Engineer: The target is a bacterial addiction module antidote protein of the HigA family: MSEDRLDPIHPGDILLEEFLAPLGISQNRLARALDVPVSRVAGIVKGERAVTADTALRLAQFFGTSAEMWLGLQSDYDLRVARRAAGEAIRTRIRPLAA

The starting antibody Fv is: VH: EVQLVESGGGLVQPGGSLRLSCAASGFKVRISNINWVRQAPGKGLEWVGEIRFDPGGGTTHYAESVKGRFTISRDDSKNSLYLQMNSLKTEDTAVYYCARMPHPWYPPGIQGKPKYPWGQGTTVTVSS VL: DIVMTQTPLSLSVTPGQPASISCKSSQSLLDSDGKNYLNWVLQKPGQSPQRLIYEASYRASGVPDRFSGSGSGTDFTLKISRVEAEDVGVYYCMQTLGLITFGQGTKLEIK

Structure prediction before any mutation:
Amino acid sequence: MSEDRLDPIHPGDILLEEFLAPLGISQNRLARALDVPVSRVAGIVKGERAVTADTALRLAQFFGTSAEMWLGLQSDYDLRVARRAAGEAIRTRIRPLAA
Amino acid sequence: EVQLVESGGGLVQPGGSLRLSCAASGFKVRISNINWVRQAPGKGLEWVGEIRFDPGGGTTHYAESVKGRFTISRDDSKNSLYLQMNSLKTEDTAVYYCARMPHPWYPPGIQGKPKYPWGQGTTVTVSS
Amino acid sequence: DIVMTQTPLSLSVTPGQPASISCKSSQSLLDSDGKNYLNWVLQKPGQSPQRLIYEASYRASGVPDRFSGSGSGTDFTLKISRVEAEDVGVYYCMQTLGLITFGQGTKLEIK
């Protein structure tokens, strides 16, 4: 399998696999610790909901990570999804300024 | 359970090729930092290379002694890594381990869980 | 490459006595995040390596409290307060700040 064909990785995958599971923290416990609805945490873990700046700040405070780590993962995910969905159309419809 | 299992070792002549496998269970190789480490008979541990997590699919690095001859690849559908070894030399004779390493983003003291296994190793012998 | 130097390369210890292993790195392993990227790994006879200590001083899960790590920057020490028969094997320091490198190993034997 070529690396260029890999599905984009949602920050929710990182949250679940690298934080919640190894630390034994449930989604409900995380939601309480972050002072957010459990549906926000569940949506992020399923890859259905973005990590916003607000959520990134809460995650950073709770886990001791940077907020920029979470936002960087989300930004990269968003860009890769957009390229798959519309990348060719964008390239053909929009002319570069210098060209 | 979190574990790694290597396979594919064997006897090969100098100049030959061999592909090692590293199968993971209990975690996803797609989001992991995985390293190959080897140990020549009677010698210490020597790092061979890595695939480091990158949202774009992973970044590989290699020891100078194997650069250009060895290639690390990943098959997410089988949750496995591979070490393709070409142009093998007698000094490549070793037990080869794969090992999971933590991400640097963890706060101090968090990475103490037993989710960072080493495999059991697979033996590669390069001789005429 | 970061060069890791272990001393001694061999130890012979009477059961119940302490042991100490030194590891020095050619450059600081203390990063701007406040972590020392230094690990201690044990390879028991006939087994694959296993992690004992991470971030210089934290014990990995399941490691007995007779093992302790200390040090910062370039100088690190692994101590075993009371050596037991199951502690025999080769101990490696391993840095993970850059591309991974290992010390030469210290073989621990029982007298």

Analyst: All structures and binding changes here are computed predictions rather than measurements.

Engineer: With each chain numbered sequentially, what does H:Y106G do? In CDR-H3, H:Tyr106 rests against target Glu18 and Phe19 and hydrogen-bonds to the Glu18 backbone.

Analyst: This variant is a poorer predicted binder than the start, which remains our template. Glycine only grazes target Phe19. Nearby loop residues pick up contacts, but these apparently cannot replace the ring and its hydrogen bond.

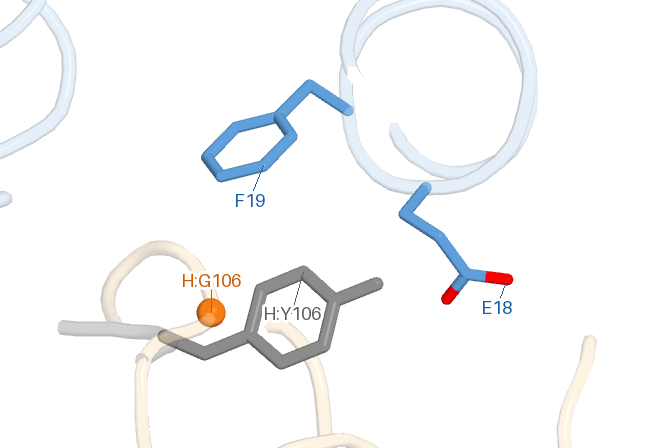
H:Y106G, with the old side chain in gray, the new residue in orange, and target Glu18 and Phe19 in blue. Throughout, dashed lines are the polar contacts of just the one model drawn; the description keeps to bonds found in a majority of the models.

Engineer: Next door, H:Trp105 lies against target Ile14, Phe19 and Met69. How does H:W105N fare?

Analyst: The calculation strongly disfavors it and yields no reliable pose. A small polar amide is probably a poor substitute for a broad indole on this hydrophobic patch.

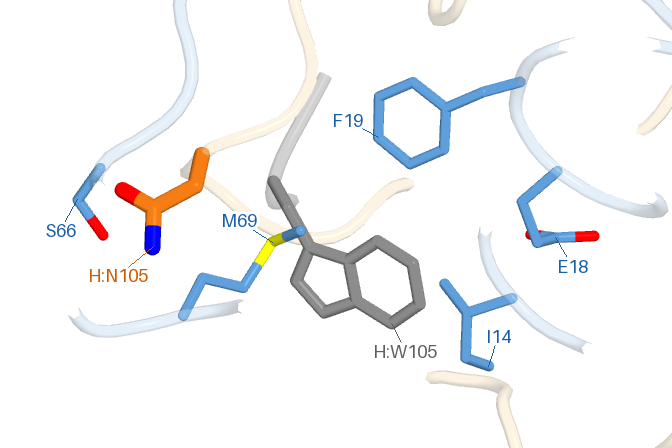
H:W105N with target Ile14, Glu18, Phe19, Ser66 and Met69.

Engineer: And H:W105R, putting arginine at the same patch?

Analyst: It is a much poorer predicted binder, and its placement is uncertain. Arginine has length, but its charge is likely costly among nonpolar side chains.

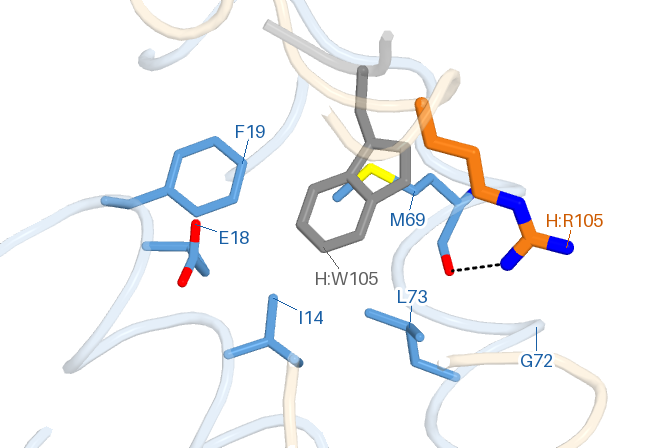
H:W105R with target residues including Ile14, Phe19, Met69 and Leu73.

Engineer: In CDR-H2, H:Gly56 just brushes target Glu3 and Arg80. What about H:G56W?

Analyst: It is heavily disfavored by the calculation. With no dependable pose, I can only infer that the loop needs glycine's flexibility or has trouble accommodating bulk.

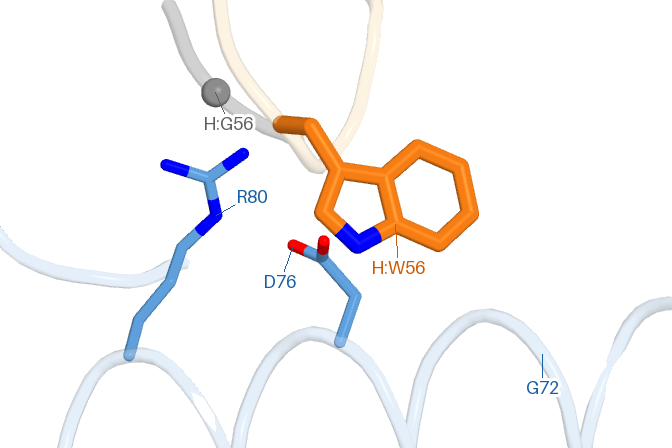
H:G56W laid onto the template's pose, with target Gly72, Asp76 and Arg80.

Engineer: H:K113G removes a CDR-H3 side chain that leans on target Leu23. What follows?

Analyst: The result is a poorer predicted binder. Glycine makes no lasting contact, and the pose shifts. H:Arg30 gains a salt bridge to target Asp76 but approaches the like-charged target Arg80, while H:Ile31 loses target Ile9 and Glu17. The lysine's hydrocarbon stem may help hold the antibody in position.

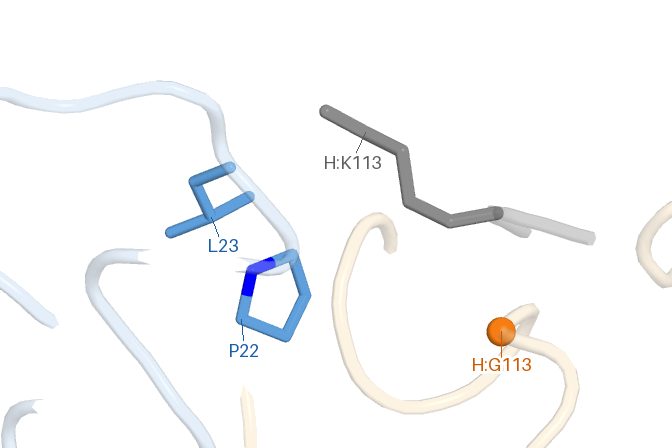
H:K113G with target Pro22 and Leu23.

Engineer: What if H:W105S puts serine where the indole meets target Ile14, Phe19 and Met69?

Analyst: The calculation disfavors it, though less severely than asparagine or arginine. Serine retains only target Met69, and H:Tyr106 loses its hydrogen bond to the target backbone. Reduced hydrophobic coverage is the likely cost, but the contacts do not explain why serine is better tolerated.

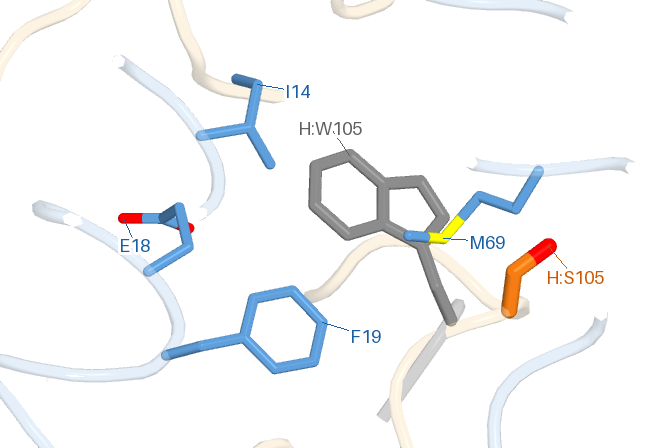
H:W105S with target Ile14, Glu18, Phe19 and Met69.

Engineer: H:W105Y offers those same three target residues a different aromatic ring. How does it compare?

Analyst: It is a far poorer predicted binder than the template, with no trustworthy pose. Aromatic character alone seems insufficient, so the indole's particular size and shape may matter.

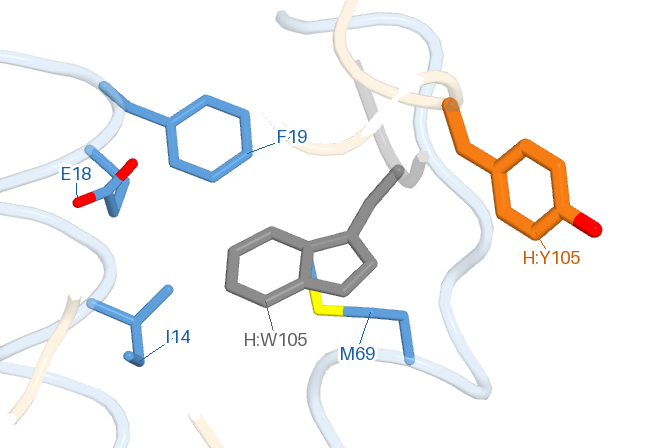
H:W105Y laid onto the template's pose, with target Ile14, Glu18, Phe19 and Met69.

Engineer: Back at the glycine that skims target Glu3 and Arg80, what does H:G56F give?

Analyst: A poorer predicted binder, although the drop is smaller than with tryptophan. The ring makes only glancing contact with target Met69 and Leu73, and the hydrogen bond from H:Tyr106 to the target Glu18 backbone disappears. Bulk here seems to disturb more than it adds.

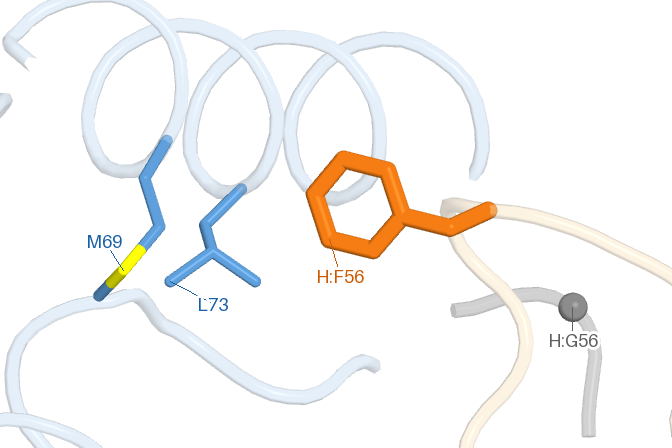
H:G56F with target Met69 and Leu73, the old binder laid onto the new pose.

Engineer: In CDR-L1, L:Lys35 has no consistent contact with the target. What happens with L:K35R?

Analyst: This mutation is favored by the calculation, and the variant becomes the template. Arginine keeps the positive charge and likewise makes no sustained contact, so the interface offers no explanation for the gain.

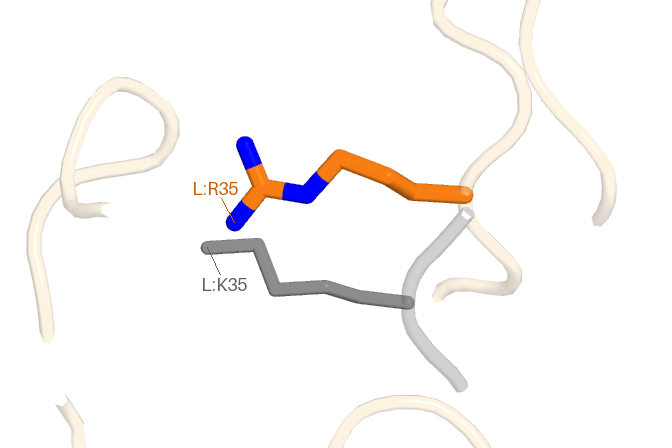
L:K35R, with no target residue close enough to be drawn.

Engineer: In CDR-H1, H:Ile31 sits against target Ile9, Ile14, Glu17 and Glu18. How about adding H:I31L?

Analyst: That makes a better predicted binder, so it joins L:K35R in the template. Leucine keeps those partners and also reaches target Asp13. H:Pro55 gains a backbone-to-backbone hydrogen bond with target Ile9, while H:His103 loses target Glu18. Moving the branch point outward probably improves the fit against this helix.

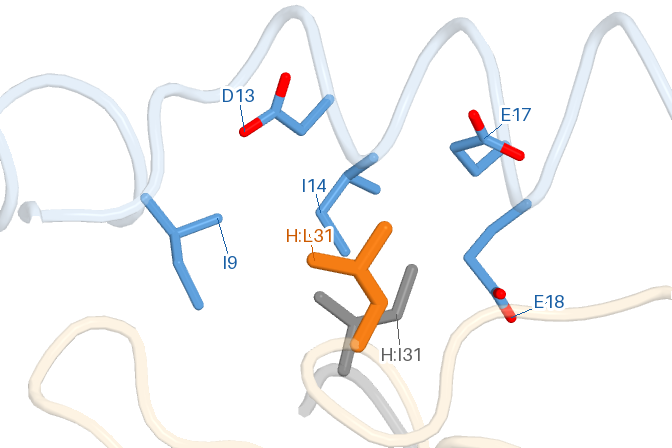
H:I31L with target Ile9, Asp13, Ile14, Glu17 and Glu18.

Engineer: On this template, H:W105L swaps the indole on target Ile14, Phe19 and Met69 for an aliphatic group. What is the effect?

Analyst: The calculation disfavors it by a wide margin. Leucine holds only target Met69, H:Tyr106 loses its hydrogen bond, and H:Lys113 leaves target Leu23. Hydrophobicity without tryptophan's reach appears inadequate, even with H:Pro107 now touching target Phe19.

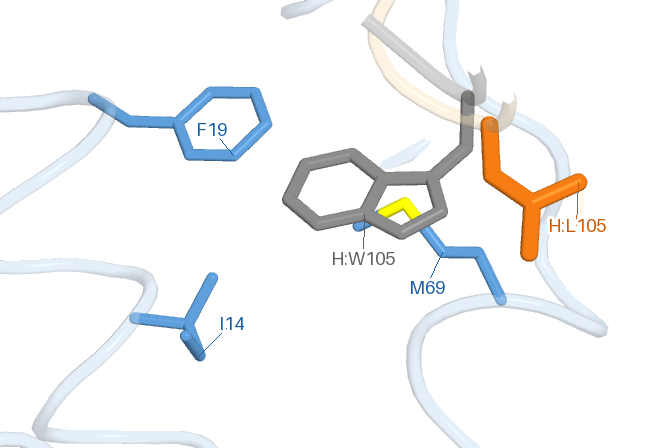
H:W105L with target Ile14, Phe19 and Met69.

Engineer: In CDR-H2, H:Phe53 nestles against target Ile9, Ile14 and Leu73. Where does H:F53P stand?

Analyst: It is a much poorer predicted binder, and its pose is unresolved. Proline removes the aromatic surface and restricts the backbone, and either could be responsible.

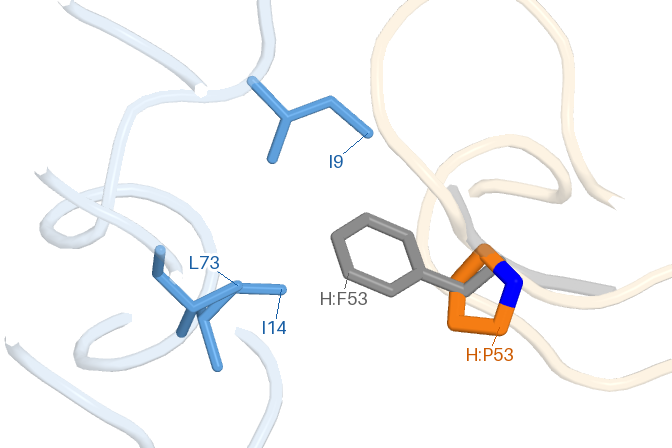
H:F53P with target Ile9, Ile14 and Leu73.

Engineer: H:Arg100 in CDR-H3 forms a salt bridge with target Glu18. What comes of H:R100G?

Analyst: It is disfavored by the calculation. Glycine has no stable target contact. The template's salt bridge from H:Arg30 to target Asp13 also goes, as does the hydrogen bond between H:Pro55 and target Ile9. Charge pairing likely helps seat the antibody on this acidic helix.

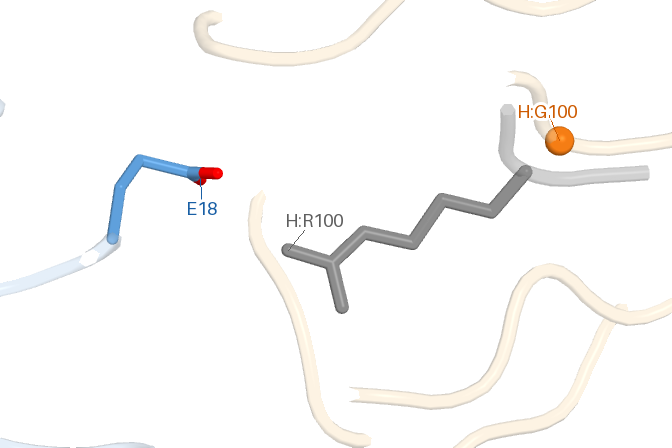
H:R100G with target Glu18.

Engineer: And H:Y106L, replacing the tyrosine that touches target Glu18 and Phe19 and bonds to the Glu18 backbone?

Analyst: The variant is a poorer predicted binder. Leucine keeps target Phe19, but neither it nor H:Leu31 now contacts target Glu18. Together with the glycine result, this suggests the position needs a ring, a hydrogen-bond donor, or both.

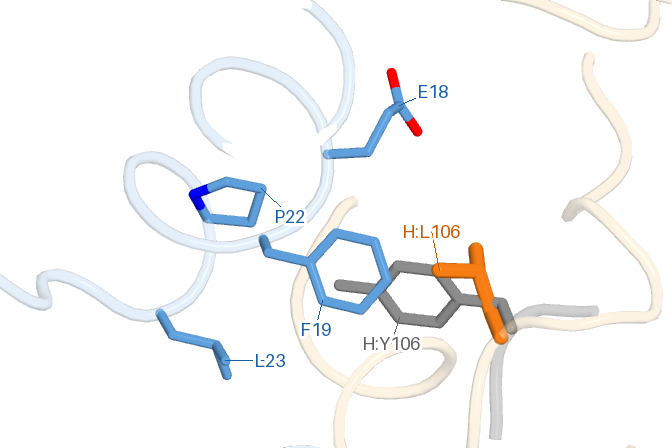
H:Y106L with target Glu18, Phe19, Pro22 and Leu23.

Engineer: What about H:W105K, with lysine replacing the tryptophan on target Ile14, Phe19 and Met69?

Analyst: The calculation strongly disfavors it. The pose shifts, and lysine forms a salt bridge with target Asp76. H:Tyr106 trades target Glu18 and Phe19 for Met69, Leu73 and a hydrogen bond to Asp76. These new interactions apparently cannot repay the loss of the indole's packing.

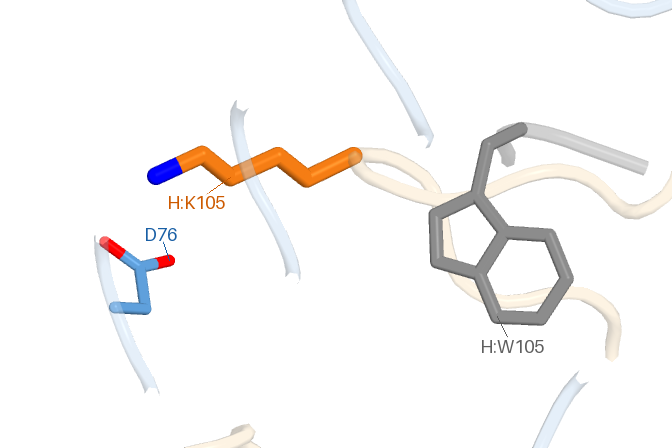
H:W105K with target Asp76, the old binder laid onto the new pose.

Engineer: H:Pro114 in CDR-H3 rests on target Pro22. How does H:P114I do?

Analyst: It is a better predicted binder and becomes the template. Isoleucine only skims target Glu18, Pro22 and Leu23. However, H:Trp105 now reaches target Leu73, and H:Tyr106 adds a hydrogen bond to target Glu18, while H:Pro107 loses target Thr65 and H:Ile110 loses target Phe19. The benefit may be indirect, with the loop settling differently once proline's constraint is gone.

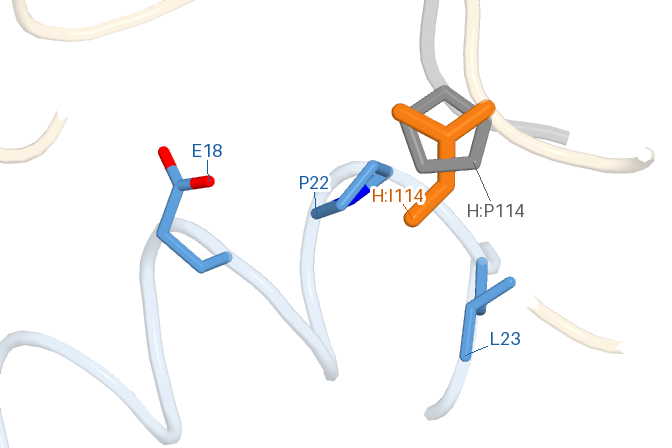
H:P114I with target Glu18, Pro22 and Leu23.

Engineer: Which variant is best overall?

Analyst: L:K35R + H:I31L + H:P114I is a far better predicted binder than the start, with a confidently modelled interface. Its sequence is: VH: EVQLVESGGGLVQPGGSLRLSCAASGFKVRLSNINWVRQAPGKGLEWVGEIRFDPGGGTTHYAESVKGRFTISRDDSKNSLYLQMNSLKTEDTAVYYCARMPHPWYPPGIQGKIKYPWGQGTTVTVSS VL: DIVMTQTPLSLSVTPGQPASISCKSSQSLLDSDGRNYLNWVLQKPGQSPQRLIYEASYRASGVPDRFSGSGSGTDFTLKISRVEAEDVGVYYCMQTLGLITFGQGTKLEIK

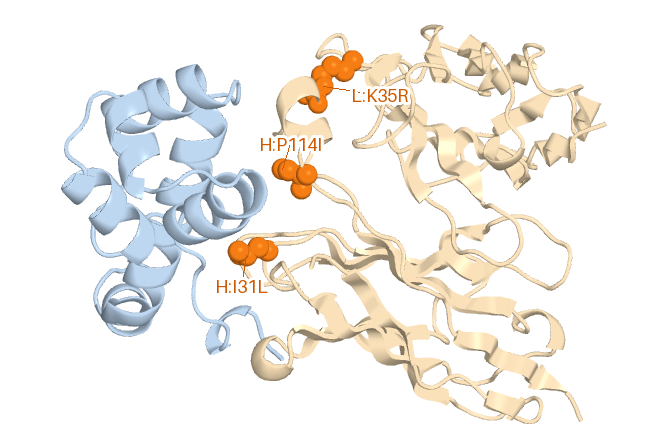
The final complex, with the target in pale blue, the binder in pale orange, and side chains that differ from the start as orange spheres.

Engineer: So what does this target want from a binder?

Analyst: The predictions favor heavy-chain aromatics on its hydrophobic surface: H:Trp105 over target Ile14, Phe19, Met69 and Leu73, and H:Phe53 against target Ile9, Ile14 and Leu73.

Along the acidic helix, they favor positive charges and hydrogen-bond donors. H:Arg100 pairs with target Glu18, H:Arg30 pairs with target Asp13, and H:Tyr106 combines packing with hydrogen bonds to target Glu18. Leucine is preferred to isoleucine at H:31, and H:Lys113 joins H:Ile110 in covering target Leu23. Isoleucine at H:114 and arginine at L:35 are also favored, despite little or no direct contact.

The calculation argues against replacing H:Trp105, even with tyrosine or leucine, and against large aromatics at H:56, proline at H:53 or leucine at H:106. It also disfavors stripping H:Arg100, H:Tyr106 or H:Lys113 down to glycine.